# Reading the interface between a minibinder and a DUF1851 protein

The binder covers a largely nonpolar patch, edged with acidic residues, on the DUF1851 domain-containing protein of Aliiroseovarius crassostreae. A helix near the end of the target chain, a strand and neighbouring loops make up this surface.

Target sequence: MDNPTENIGAIEQAYAIAGFDALFAKYSGCSFNKGLYQLLPKEKIPEFTASIVAAFPEFSKRTVIFGSDWMGRAFGIDGARRKDDQPLILMFDLSDRRALEVPEDFVGFHNNELVDYPNDSLAKEFFHDYLAAGGKHPEAGQVCGLDVPAFLGGQETFENMHLIDLDVYWHVTGQLISTASV

Starting 70-residue minibinder: DIDIYDFLEEVLGRLFEEARGRGDWDEEDEEIFRRRLRELREEGDIRFAIMFLYFIYYYLYKRRRERERR

All structures and changes in binding here come from computation, not measurement.

The binder's first helix lies against target L152, L176, T179 and A180. Its third helix runs from target D147 and V148, across I164, V168, Y169 and V172, to D167. Residues numbered above 70 belong to the target, and the rest are the binder's unless marked otherwise. Each trial makes substitutions in the parent, meaning the best design so far.

## 1. F7Y+R47T

Should I prioritize F7Y+R47T when choosing binders to make?

No, predicted binding falls sharply, so the parent stays. Y7 keeps the contacts of F7 and adds a hydrogen bond to the L176 backbone. T47 still touches D147 and V148 but loses the salt bridge to D147. Either that loss or a hydroxyl in nonpolar surroundings could be responsible.

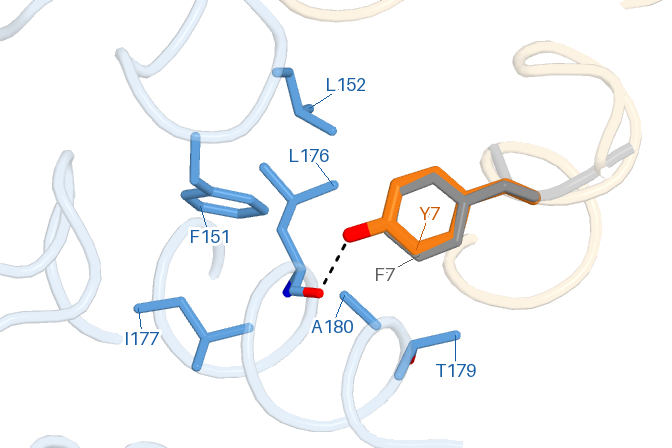
F7Y near target L152, L176, T179 and A180, with the old side chain gray, the new one orange and target residues blue. The close-ups each come from a single predicted structure, whose polar contacts are dashed; the text counts only contacts that most of the models share.

## 2. F7L+Y54M

Is my colleague right that F7L+Y54M binds more poorly than the parent?

No, it is predicted to bind more strongly and becomes the parent. L7 retains L152, L176, T179 and A180. In the third helix, M54 retains I164, V168, Y169 and V172 while giving up tyrosine's hydrogen bond to T173. Neither patch seems to need an aromatic ring, though the gain cannot be assigned to one substitution.

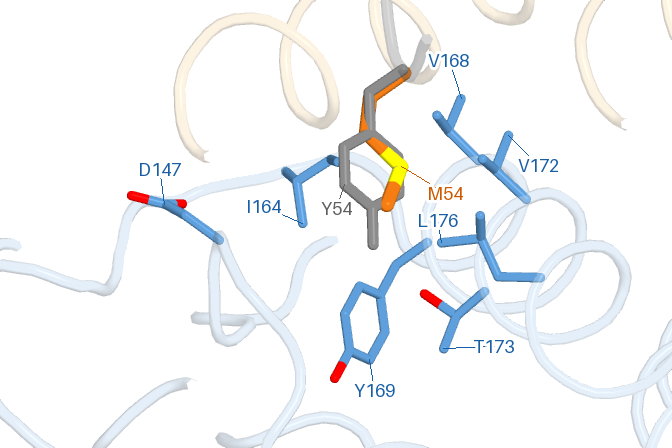
Y54M beside target I164, V168, Y169, V172 and T173.

## 3. I2V+E10I+I50L

Would I2V+E10I+I50L tighten or loosen the grip on the target?

Likely neither: modelled binding is similar, and the parent stays. Position 2 remains off the interface, and position 10 still meets T179. Where I50 touches only V148, L50 also reaches D147, P149, L152 and L176, yet the wider contact brings no net benefit.

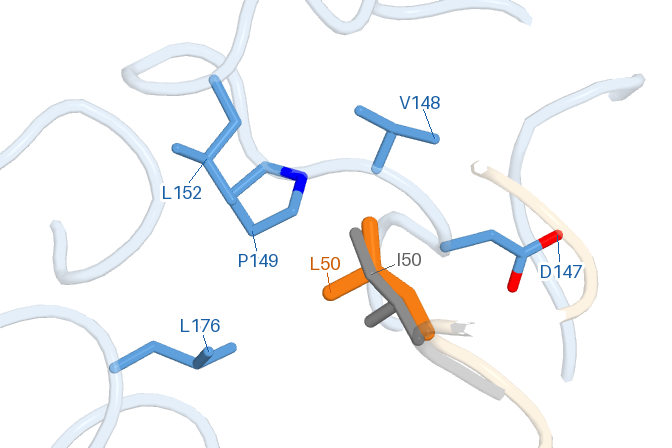
I50L with target D147, V148, P149, L152 and L176.

## 4. V11Y+R14I

Does V11Y+R14I deserve priority?

No, set it aside; computed binding drops steeply. In the first helix, Y11 trades T179 for V172, and I14 loses arginine's hydrogen bond to T179. L7 also leaves L152 and L176, and E18 loses its hydrogen bond to H171. The bulky tyrosine may be displacing the helix.

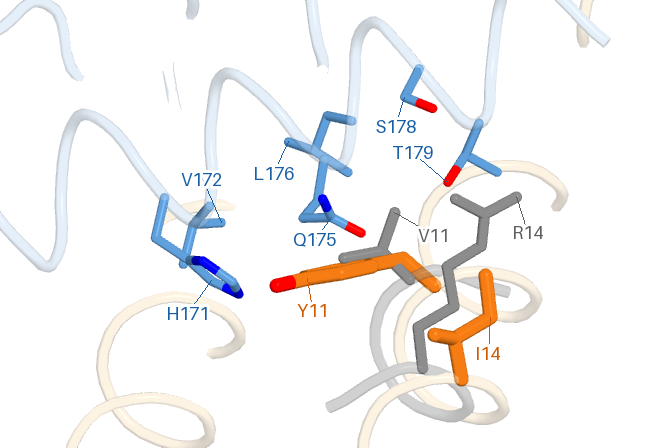
V11Y+R14I near target V172, Q175, L176 and T179.

## 5. L7I+V11I+R65Q

My colleague thinks L7I+V11I+R65Q binds less well than the parent. Is that true?

Yes, predicted binding is far weaker, and the variant is dropped. I7 loses L152 and L176, whereas I11 keeps valine's partners. Q65 removes a positive charge near target K44 but makes no lasting contact. Isoleucine branches closer to the backbone than leucine, which may fit position 7 poorly.

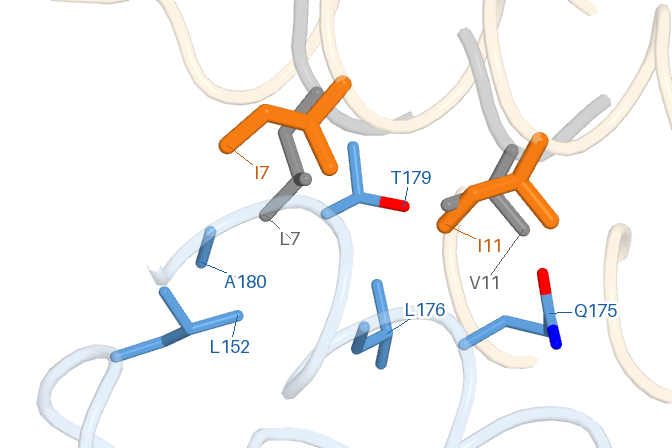
L7I+V11I facing target L152, Q175, L176, T179 and A180.

## 6. L8E+R47P+K62E

Would L8E+R47P+K62E strengthen or weaken the hold?

It is predicted to weaken it greatly, so the parent stays. In the parent, L8 grazes L176, K62 has no stable partner, and R47 pairs with D147 and hydrogen-bonds to the E159 backbone. The variant cannot be placed reliably on the target, so its contacts are unknown. Proline cannot replace arginine's bonds and may disturb the third helix.

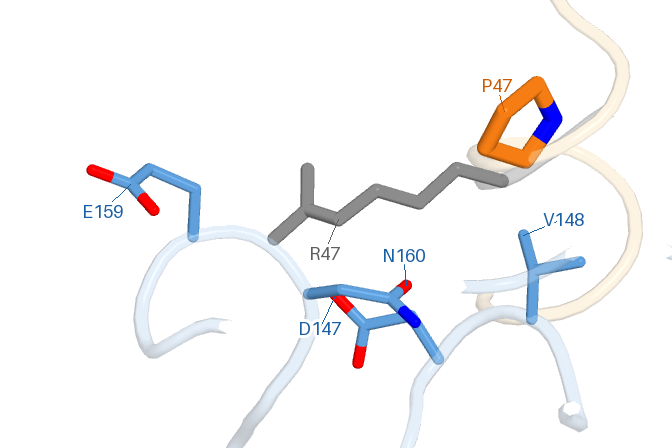
R47P with target D147, V148, E159 and N160.

## 7. I2M+G21R+M54N

Should I move I2M+G21R+M54N up my list?

There is no particular reason to; expected binding is about the same, and the parent stays. Positions 2 and 21 have no consistent target contact before or after. N54 loses Y169 but keeps I164, V168 and V172, suggesting that this site can tolerate a polar side chain.

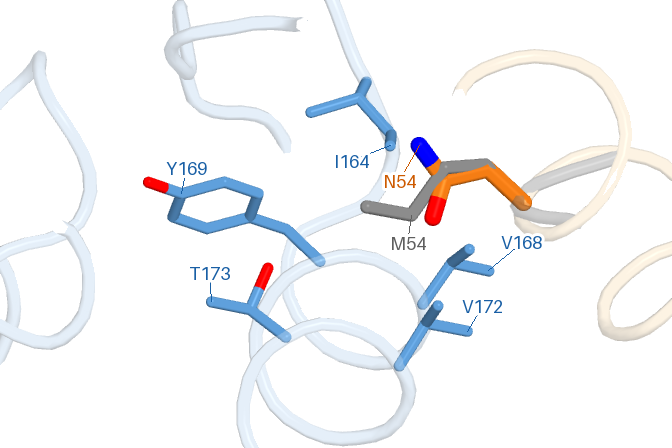
M54N against target I164, V168, Y169 and V172.

## 8. R14K+Y61R

Is R14K+Y61R a poorer binder than the parent, as my colleague believes?

No, its computed binding is stronger, and both substitutions carry forward. K14 preserves the hydrogen bond to T179 with less packing. Late in the third helix, Y61 only brushes D167, whereas R61 forms a salt bridge with it, as R65 now does too. Charge pairing is a plausible explanation, although Y61R is not tested alone.

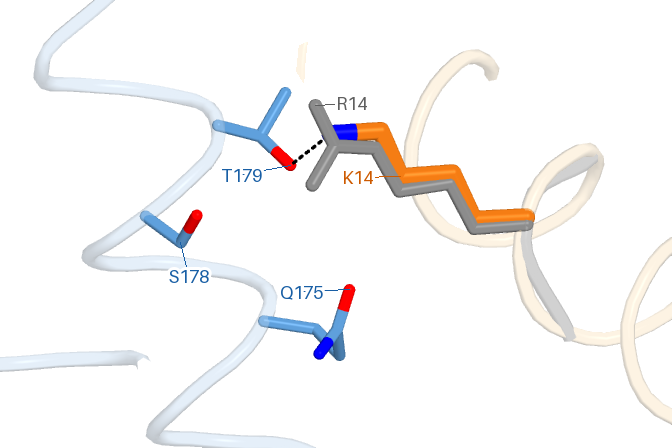
R14K near target Q175, S178 and T179.

## 9. I2L+I4L+R65Y

Does I2L+I4L+R65Y tighten or loosen the grip?

Neither, by prediction, and the parent is kept. The contacts of position 2 with A180 and position 4 with L152 become marginal. Y65 gives up the salt bridge to D167 but also removes a like charge near target K44. These effects may offset each other or simply matter little.

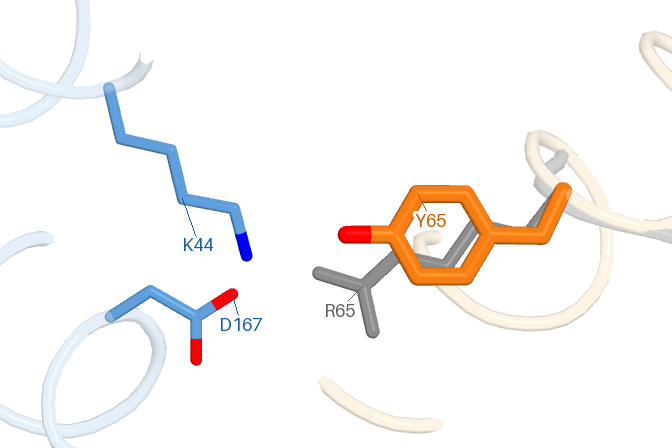
R65Y with target K44 and D167.

## 10. V11M+R65D

Is V11M+R65D one to make first?

No, pass over it; modelled binding falls a long way. M11 exchanges T179 for V172, as Y11 does in trial 4, again suggesting limited room. D65 loses the salt bridge to D167 and could be repelled by that acidic residue.

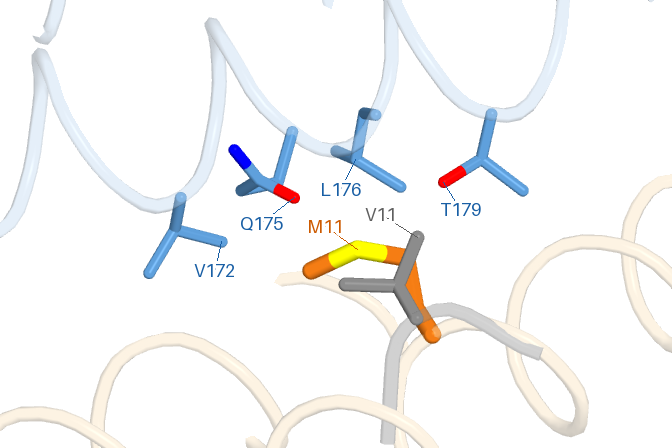
V11M beside target V172, Q175, L176 and T179.

## 11. L15M+M51Y+M54L

Do you share my colleague's view that L15M+M51Y+M54L binds more weakly than the parent?

Yes, it is expected to bind much more weakly and is not kept. Position 15 goes from skimming H171 to resting on V172. Y51 keeps H162 but loses D147, and L54 loses Y169. Since N54 loses Y169 without a net penalty in trial 7, that contact alone is unlikely to explain the result.

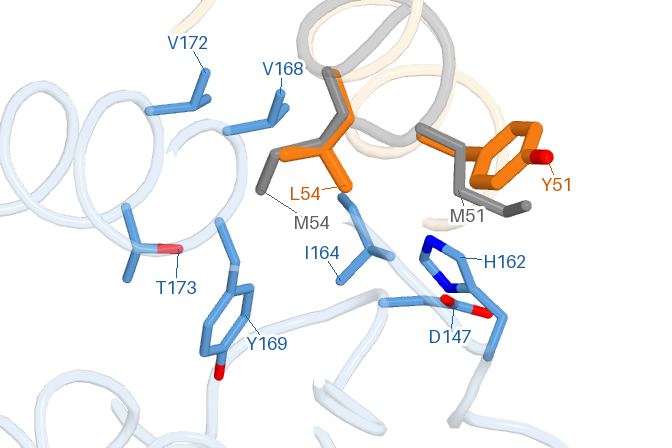
M54L+M51Y near target D147, H162, I164, V168, Y169 and V172.

## 12. K14R+R61P

Would K14R+R61P make the grip firmer or looser?

Looser, in the prediction, so the parent stays. R14 adds packing against T179 and a hydrogen bond to S178. However, P61 has no stable target contact, and the salt bridges from positions 61 and 65 to D167 disappear. Lost charge pairing and proline's tendency to bend helices probably outweigh the additions.

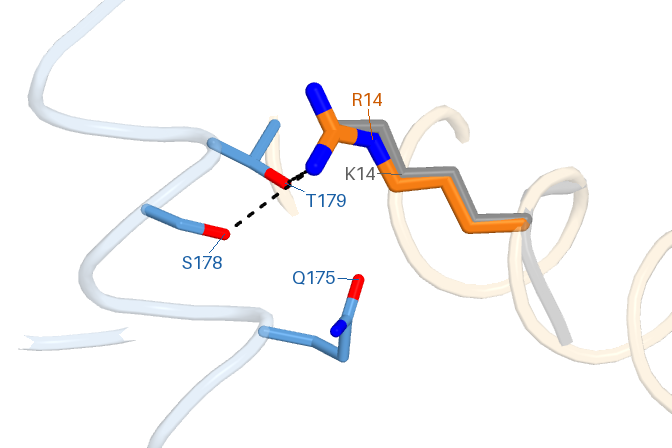
K14R alongside target Q175, S178 and T179.

## 13. I50E+M51Q+Y57T

Should I favor I50E+M51Q+Y57T for production?

No, leave it behind; predicted binding is far lower. Q51 replaces packing against H162 with hydrogen bonds to H162 and D147, while T57 keeps V168 and V172 but loses H171. E50 retains V148 and now lies against D147, where repulsion between the acids may cost more than the new bonds return.

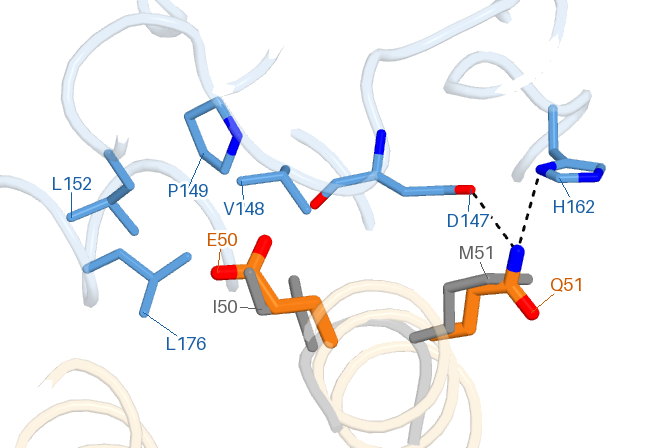
I50E+M51Q with target D147, V148 and H162.

## 14. L7N+L53G

My colleague expects L7N+L53G to bind more poorly than the parent. What is your opinion?

Your colleague is right: computed binding is much weaker, and the parent stays. N7 keeps only T179, losing L152, L176 and A180, and G53 loses V172. The hydrogen bonds from K14 to T179 and E18 to H171 also vanish. Removing both leucines probably strips away nonpolar support, and glycine may destabilize the third helix.

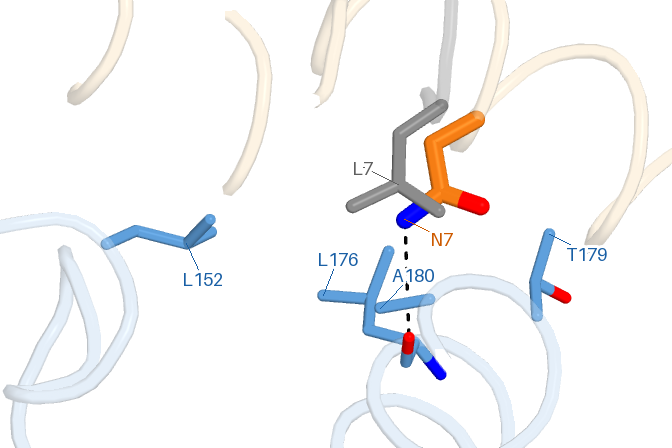
L7N facing target L152, L176, T179 and A180.

## 15. L8Q+L53N

Would L8Q+L53N tighten or loosen the hold?

It loosens the modelled hold and is discarded. Position 8 only grazes L176 either way, but N53 retains little of leucine's contact with V172, and L7 loses L152. The two leucines may help seat the helices in a way that polar amides cannot.

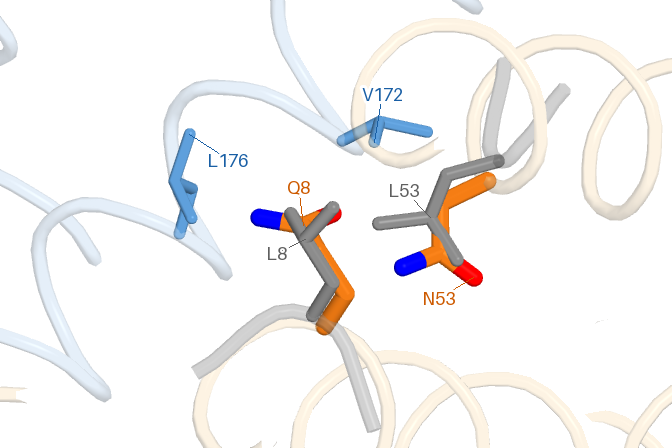
L53N+L8Q near target V172 and L176.

## 16. I2M+L53M

Should I prioritize I2M+L53M?

Nothing argues for it; predicted binding is essentially unchanged, and the parent remains. M2 trades A180 for a glancing contact with T179, and M53 touches V172 only lightly. N53 makes similarly faint contact in a variant that fares worse, so nonpolar character may matter more here than the contact itself.

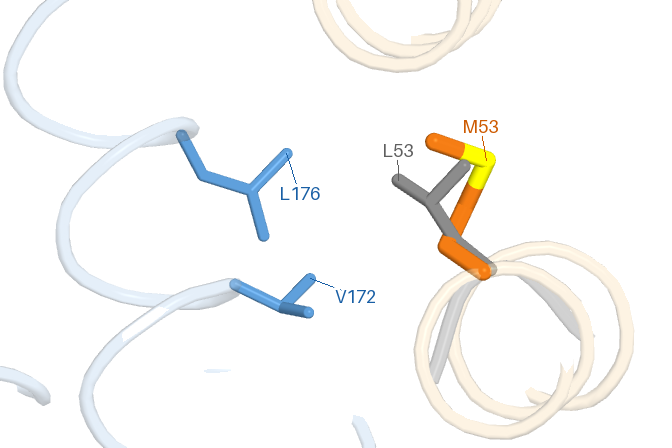
L53M beside target V172 and L176.

## 17. M54A+R61A

Is it true, as my colleague thinks, that M54A+R61A binds less well than the parent?

Yes, expected binding is far poorer, and neither substitution is kept. A54 scarcely reaches I164, V168 and V172 and loses Y169, while A61 loses the salt bridge to D167. Alanine suits helices, so the missing side-chain interactions are the likelier cause.

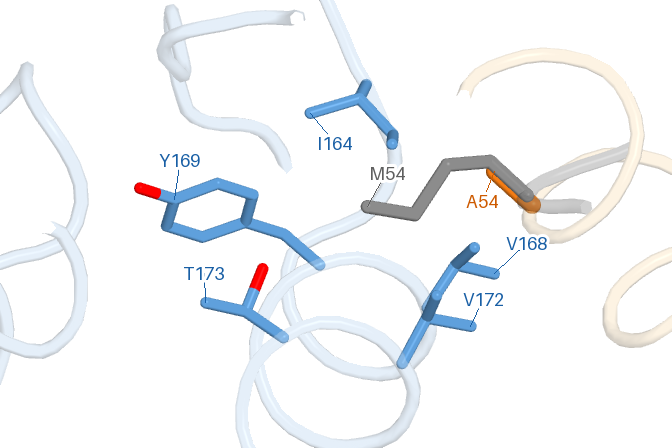
M54A with target I164, V168, Y169 and V172.

## 18. E10R+E31R+Y57D

Would E10R+E31R+Y57D tighten or loosen the grip on the target?

It is predicted to tighten it, and the variant becomes the parent. R10 still rests on T179, and position 31, in the second helix, stays off the interface. D57 gives up V168, keeps H171 and V172, and gains a hydrogen bond to H171, while R65 loses its salt bridge to D167. The new bond may help, as may added positive charge against an acidic target, but the trial does not separate them.

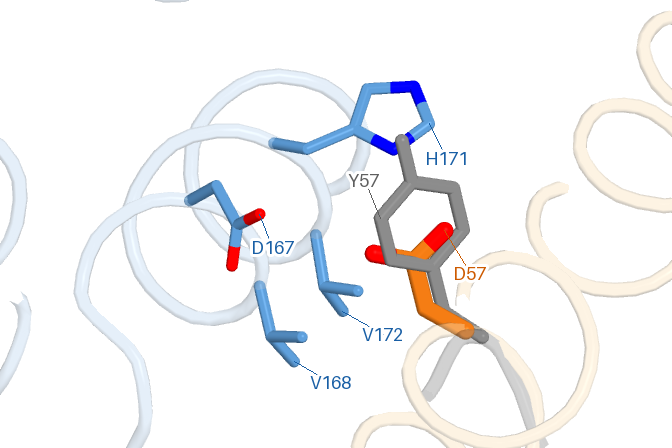
Y57D near target D167, V168, H171 and V172.

## What this target wants from a binder

The best design comes from trial 18 and carries F7L+E10R+R14K+E31R+Y54M+Y57D+Y61R. Its predicted binding is far better than that of the starting design, and its interface is modelled with confidence.

Final sequence: DIDIYDLLERVLGKLFEEARGRGDWDEEDERIFRRRLRELREEGDIRFAIMFLMFIDYYLRKRRRERERR

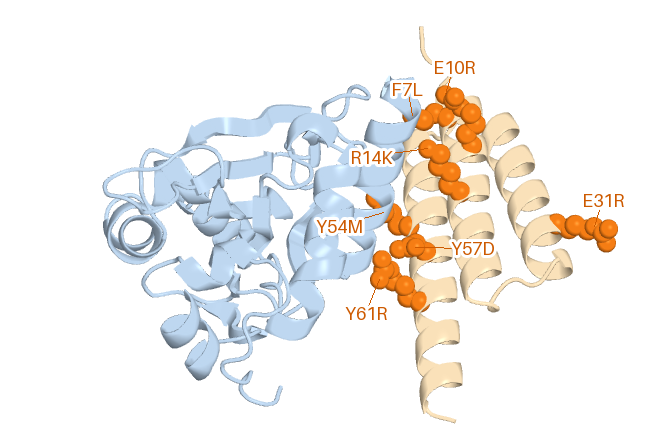
The final complex, with the target pale blue, the binder pale orange and side chains that differ from the start as orange spheres.

On the binder's first helix, the predictions favor leucine at position 7, spanning L152, L176, T179 and A180, and a compact valine at 11 against Q175, L176 and T179. Hydrogen bonds from K14 to T179 and E18 to H171 continue the interface along this helix.

On the third helix, they favor a nonpolar middle: I50 on V148, M51 on D147 and H162, L53 on V172, and M54 across I164, V168, Y169 and V172. Leucine at 50, methionine at 53 and even asparagine at 54 appear tolerated. Charged residues flank this stretch. R47 pairs with D147, D57 hydrogen-bonds to H171, and R61 forms salt bridges with target E47 and D167 as well as a hydrogen bond to H171.

The predictions argue against bulky residues at 11, tyrosine, isoleucine or asparagine at 7, glycine or asparagine at 53, and alanine at 54. They also disfavor acids at 50 or 65, proline in the third helix, and loss of the arginine at 47 or 61. Because every trial combines substitutions, each of these single-position preferences remains an inference.